# Substitutions in a nanobody designed against a bacterial YlxR domain-containing protein

Target, a bacterial YlxR domain-containing protein: MSRKHVPIRFCVGCGKRSPKQELIRIRVDAKGSLVVGEQGEGRGAYLHNDPSCWEAFGARKGLVRSLRRSVERDVRQALVRKLAGTAKQD

Starting nanobody (VHH): EVQLVESGGGLVQTGGSLRLSCTASGSILRFSLMGWYRQVPGTQYELVAGIFGSGSTLYEDSVKGRFTISRDNAKNTLYLQMNSLKPEDTGMYYCAGQYIGTTRWSWGQGTQVTVSS

This is the structural model for those sequences.
């Protein structure tokens, strides 16, 4: 484990690079749904924990290169609702 | 900090309509996402409808086609038009917003919506 080096990933929402620790990992489960999780099999895509990035990701459809598969708009929108629905009350 | 105050809740018959308002003490352009959340007793909070800074919207599946979220940036007010109300829509409705570039939220105190059969 490299505590001195933090991997860099692209956000699939805004396309900008950030340290992996600043990003939410998402993956496609066996049913073809997008789920949030640092653990799990398969390829991961990364997304800022920022509604503008969620919005950008959810507004498109088609190929997600880091996942190597197409993800339809309704599947992306379900993830966006899940992210927005986990808001914490201050 | 922006304070949020909801109004417009009440008792209504099945099939009826209500319009919720959320008045902010400052600019709602400070939020990257605003939304309406509801809690039915014995359940977790759920997103009802959201609106992004861009104006794009999202809805919970059970309200899609019946509810409409909108905002007036000049009046710093968020709205939820609720049509074709069902008893299942009963709950406490909260206005909330997440500040741009942060994970911080402002939440209102809630307004009760009760739909009778």
């Amino acid at each position: 484990m490299s505590r001195k080096h933090v991997p860099i990933r692209f956000c699939v929402g805004c396309g900008k690079r950030s340290p992996k620790q600043e990003l939410i990992r998402i993956r496609v489960d066996a049913k073809g749904s997008l789920v949030v999780g640092e653990q799990g099999e398969g390829r991961g895509a990364y997304l800022h924990n920022d509604p503008s990035c969620w919005e950008a990701f959810g507004a498109r459809k088609g190929l997600v290169r880091s996942l190597r598969r197409s993800v339809e708009r309704d599947v992306r929108q379900a993830l966006v609702r899940k992210l927005a629905g986990t808001a914490k009350q201050d | 900090e922006v304070q949020l105050v909801e109004s417009g809740g009440g008792l209504v018959q099945t099939g009826g309509s209500l319009r919720l308002s959320c008045t902010a003490s400052g600019s709602i352009l400070r939020f990257s996402l605003m939304g309406w959340y509801r809690q039915v007793p014995g359940t977790q909070y759920e997103l009802v409808a959201g609106i992004f800074g861009s104006g794009s919207t999202l809805y919970e599946d059970s309200v899609k086609g019946r509810f409409t979220i909108s905002r007036d940036n000049a009046k710093n007010t968020l709205y939820l038009q609720m049509n074709s109300l069902k008893p299942e829509d009963t709950g406490m409705y909260y206005c909330a917003g997440q500040y741009i570039g942060t994970t911080r939220w402002s939440w209102g105190q809630g307004t009760q919506v009760t739909v009778s059969s």

The target site was mostly helical, comprising P51, W54, E55, V80, R81, A84, G85, A87, K88 and Q89, with N49 and D50 in a loop. The nanobody met it with all three complementarity-determining regions (CDRs) and part of its framework. Residues were numbered sequentially along each chain, not by an antibody scheme.

All structures and outcomes came from computational prediction, and none was measured in an assay. Each variant carried one nanobody substitution and was compared with the reference, the best design up to that point, initially the starting sequence.

## F52N

In CDR2, F52 lay against target P51, E55 and V80. Predicted affinity fell sharply with asparagine in its place, and the variant could not be reliably positioned on the target. A small, polar amide was probably a poor substitute for a ring that covered the nonpolar surfaces of proline and valine.

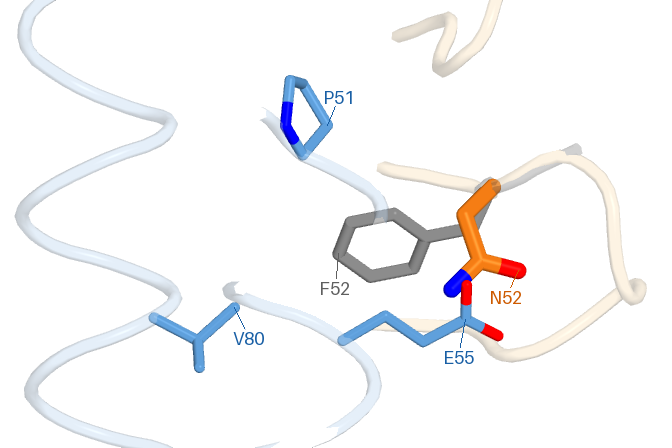
F52N overlaid on the reference pose near target P51, E55 and V80, with the old side chain gray, the new one orange and target residues blue. In every panel, a dashed line is a polar contact in that particular model; some don't hold up in repeat predictions, and the text doesn't count them.

## T102S

T102, in CDR3, had no consistent contact with the target. Changing it to serine was predicted to be harmless. S102 also stayed clear of the target, so the lost methyl group apparently had no role at the interface. The reference kept threonine.

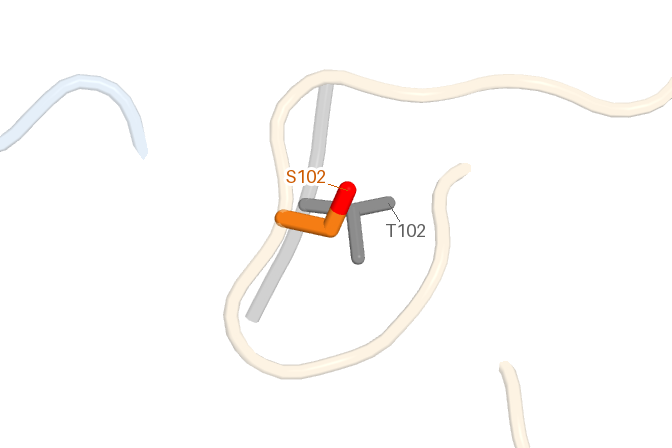
T102S, with no target residue near enough to be drawn.

## L58I

The CDR2 residue L58 rested against target R81. With isoleucine there, computed binding stayed about level, and the substitution was not retained. I58 touched both V80 and R81 of the target. The two isomers share their size and nonpolar character, which likely let either fill this space.

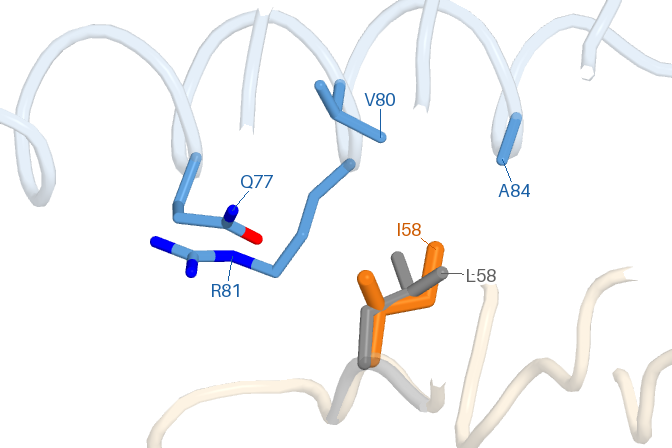
L58I beside target Q77, V80, R81 and A84.

## F52L

This variant placed leucine at position 52, where phenylalanine spanned target P51, E55 and V80. The substitution was predicted to impair binding, though less severely than asparagine. L52 still met E55 but no longer reached P51 or V80. Nonpolar character seemed to help only partway, with the breadth of the ring needed to cover the whole patch.

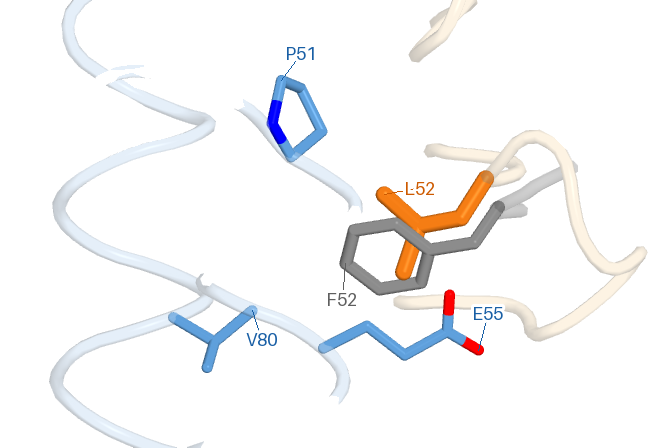
F52L with target P51, E55 and V80.

## G101S

G101 in CDR3 only grazed target D50. Serine left predicted affinity essentially unchanged and was not adopted. S101 remained just as marginal to D50, suggesting that there was room for a small side chain but no useful partner for its hydroxyl.

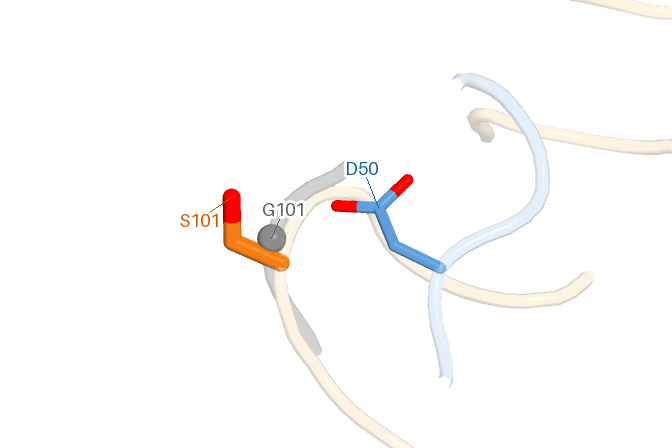
G101S near target D50.

## L33K

L33, in CDR1, nestled against target P51 and A84. Computed binding went down steeply when it became lysine, and no dependable bound arrangement emerged. Neither proline nor alanine can offset a charge, so burying an ammonium group between them was probably costly.

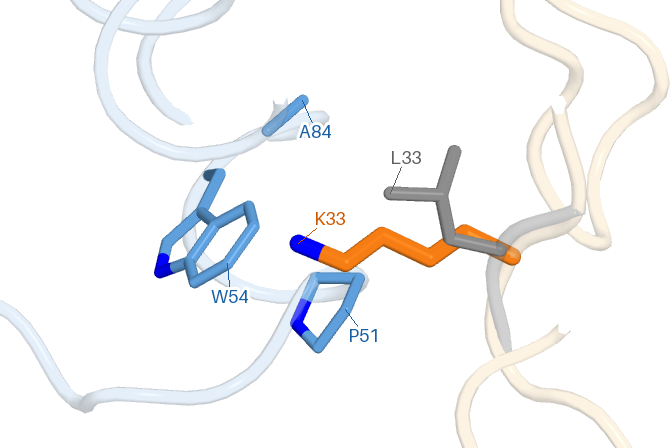
L33K overlaid on the reference pose, with target P51, W54 and A84.

## G53L

G53 in CDR2 adjoined F52 but made no persistent contact with the target. Leucine at this position was predicted to improve binding, and the variant became the reference. L53 made no lasting target contact either, so the contacts did not explain the gain. Replacing a flexible glycine may have steadied the loop that presented nanobody F52, S54 and S56, but this remained conjecture.

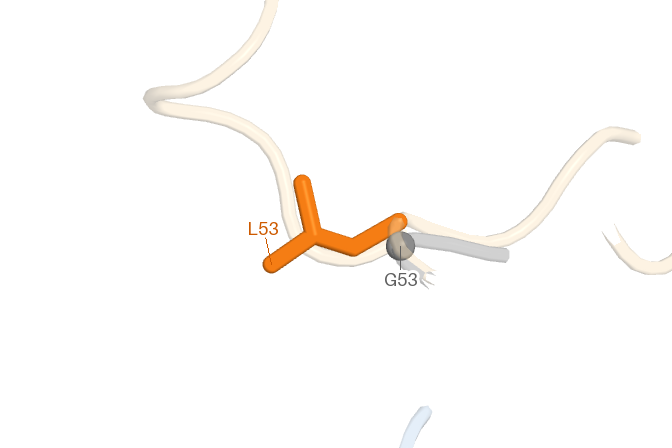
G53L, with no target residue within drawing range.

## L58W

Tryptophan replaced the leucine that leaned on target R81. Predicted affinity was much lower, and the placement of the nanobody became uncertain. Although an indole can stack with arginine, it was probably too bulky for a space that had accepted leucine and isoleucine.

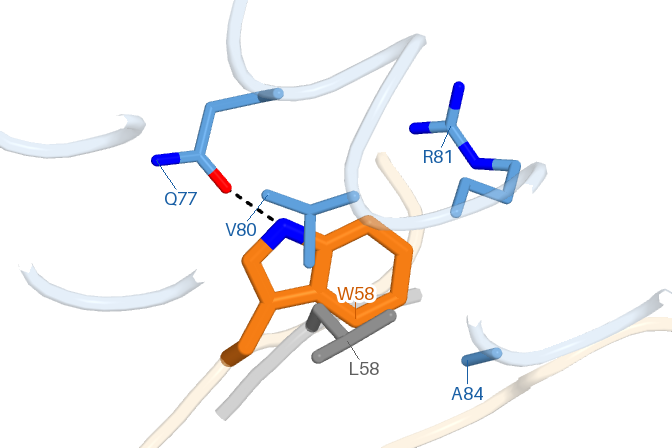
L58W with target Q77, V80, R81 and A84.

## L33D

Aspartate was introduced at position 33, where leucine contacted target P51 and A84. This was predicted to be very harmful, and the complex had no well-defined pose. Since both charge signs had now fared badly, the likely cause was the exchange of a nonpolar side chain for a charged one against a nonpolar surface.

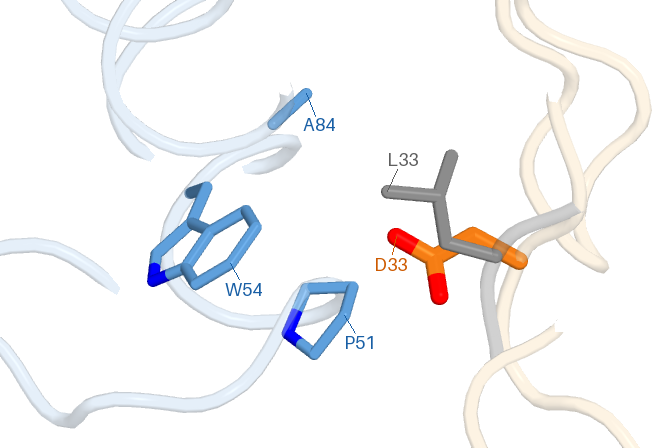
L33D overlaid on the reference pose, with target P51, W54 and A84.

## Y59D

Y59 in CDR2 only brushed target R81. Computed binding hardly moved with aspartate, and tyrosine was kept. D59 was equally peripheral and formed no salt bridge with R81. Opposite charges that were close in the model evidently did not guarantee a productive pair.

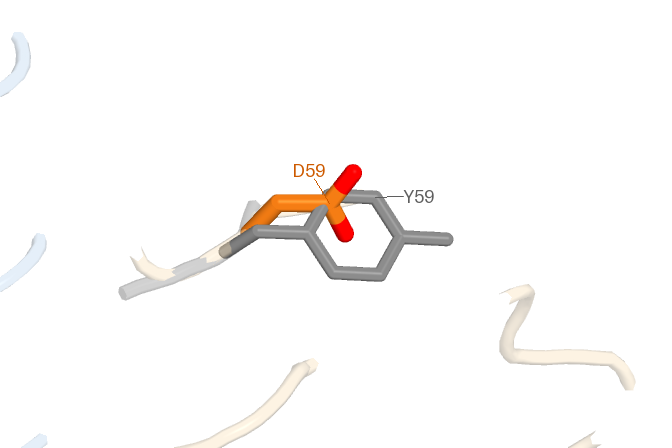
Y59D, with no target residue close enough to appear.

## L58A

Here L58, the neighbor of target R81, was shortened to alanine. Predicted affinity dropped markedly, leaving the binding geometry unresolved. A methyl group was presumably too short to reach the target surface. Taken with tryptophan, this suggested that the position had both a lower and an upper size limit.

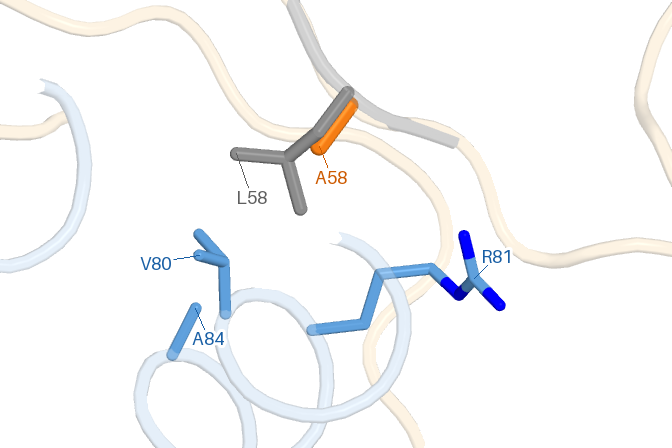
L58A overlaid on the reference pose, with target V80, R81 and A84.

## Q98R

Q98 in CDR3 lay against target P51. Predicted affinity rose with arginine, and this variant, which also carried G53L, became the reference. R98 hydrogen-bonded to target N49, including its backbone, and pressed against N49, P51 and W54. Elsewhere, nanobody framework residue L47 came into contact with target R81. The longer side chain probably helped by preserving the proline contact while carrying hydrogen-bond donors out to the target loop.

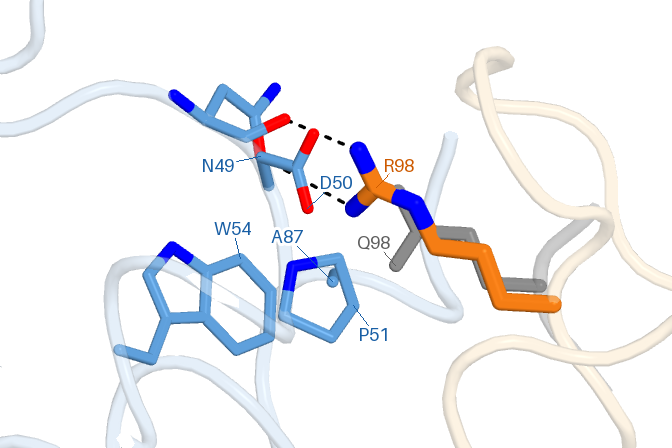
Q98R among target N49, D50, P51, W54 and A87.

## L58Y

In the updated reference, L58 touched target V80 as well as R81. Tyrosine at this position was predicted to impair binding severely. Y58 kept those contacts and extended to target Q77, but nanobody L47 lost its contact with R81. As with tryptophan, a large ring may have crowded the site and disturbed the neighboring packing. Touching more of the target did not amount to fitting it better.

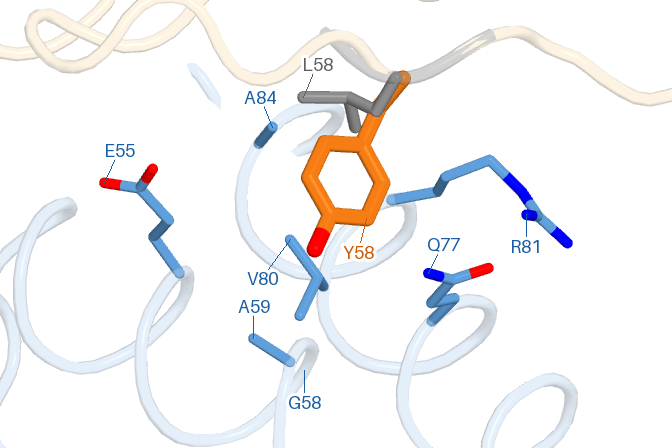
L58Y with target E55, G58, A59, Q77, V80, R81 and A84.

## Y59F

This substitution removed the hydroxyl from Y59, which made only glancing contact with target R81. It was predicted to be harmless and was not carried forward. F59 stayed on the fringe of R81, while nanobody Y37 gained packing against target A84. Together with the aspartate variant, this implied that neither the hydroxyl nor the ring mattered much at the interface.

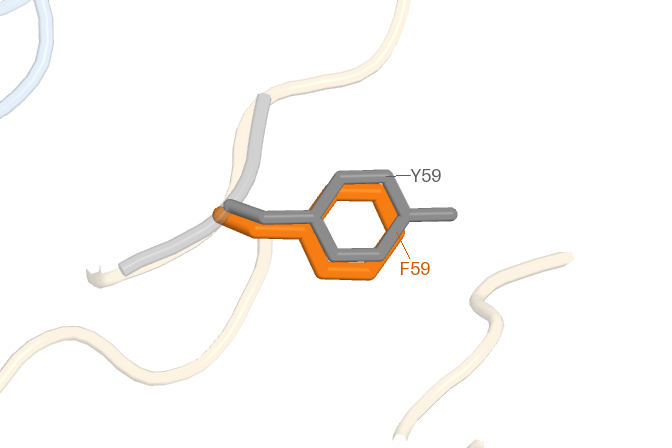
Y59F, with no target residue near enough to show.

## S32I

S32 in CDR1 sat against target P51. Predicted affinity was much the same with isoleucine, so serine remained. I32 also met P51, while nanobody R98 lost its packing against target N49. The position appeared to accept either a small polar or a larger nonpolar side chain, with no net benefit from the added bulk.

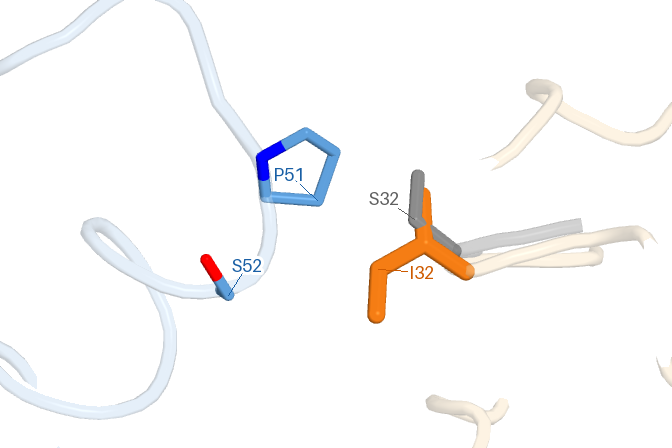
S32I next to target P51 and S52.

## S54D

S54 in CDR2 formed a hydrogen bond with target E55. Computed binding went down when aspartate took its place. D54 put a negative charge close to the E55 carboxylate, nanobody S56 gained packing against E55, and nanobody L47 lost contact with target R81. Trading a hydrogen-bond donor for a repelling charge was the most plausible cause of the decline.

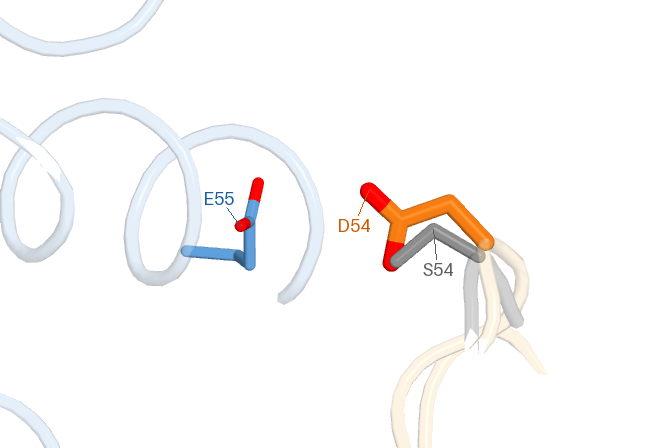
S54D beside target E55.

## W105Y

W105 in CDR3 covered target A87. Tyrosine made no appreciable difference to predicted affinity, and tryptophan was retained. Y105 still lay on A87, although nanobody L47 no longer touched target R81. The smaller ring was apparently sufficient to cover an alanine.

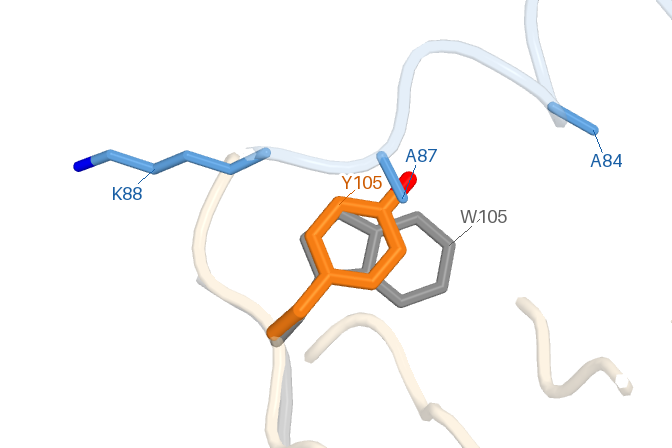
W105Y with target A84, A87 and K88.

## Final design and preferences of the target

The best design combined G53L and Q98R. Its predicted affinity was far higher than that of the starting nanobody, and its interface was modelled with confidence.

Final nanobody: EVQLVESGGGLVQTGGSLRLSCTASGSILRFSLMGWYRQVPGTQYELVAGIFLSGSTLYEDSVKGRFTISRDNAKNTLYLQMNSLKPEDTGMYYCAGRYIGTTRWSWGQGTQVTVSS

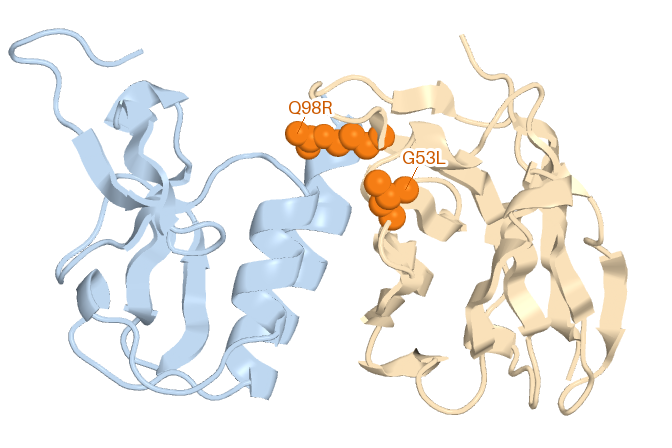
The final complex, with the target pale blue, the nanobody pale orange and the side chains that differ from the start as orange spheres.

The predictions favored closely fitted nonpolar side chains over target P51, V80, A84 and the side of R81. Nanobody position 52 did best with the broad ring of phenylalanine, and position 33 with leucine rather than a charged residue. Position 58 called for a medium-sized aliphatic residue, leucine or isoleucine. Either tryptophan or tyrosine served at position 105, over target A87.

Around this core, the predictions favored matched polar groups: arginine at nanobody position 98, reaching target N49 and W54, and serine at position 54, facing target E55. Leucine was preferred to glycine at position 53, for reasons the contacts did not reveal. The final model also paired nanobody S56 with target E55, D61 with R81 in a salt bridge, Y37 with the A84 backbone, L47 with R81 and W107 with K88, but none of these nanobody residues was varied. Positions 32, 59, 101 and 102 were indifferent to the substitutions tried.

The changes to avoid, according to the predictions, were a charge of either sign at position 33, a smaller side chain at 52, alanine or a bulky aromatic at 58, and an acidic residue at 54 beside target E55.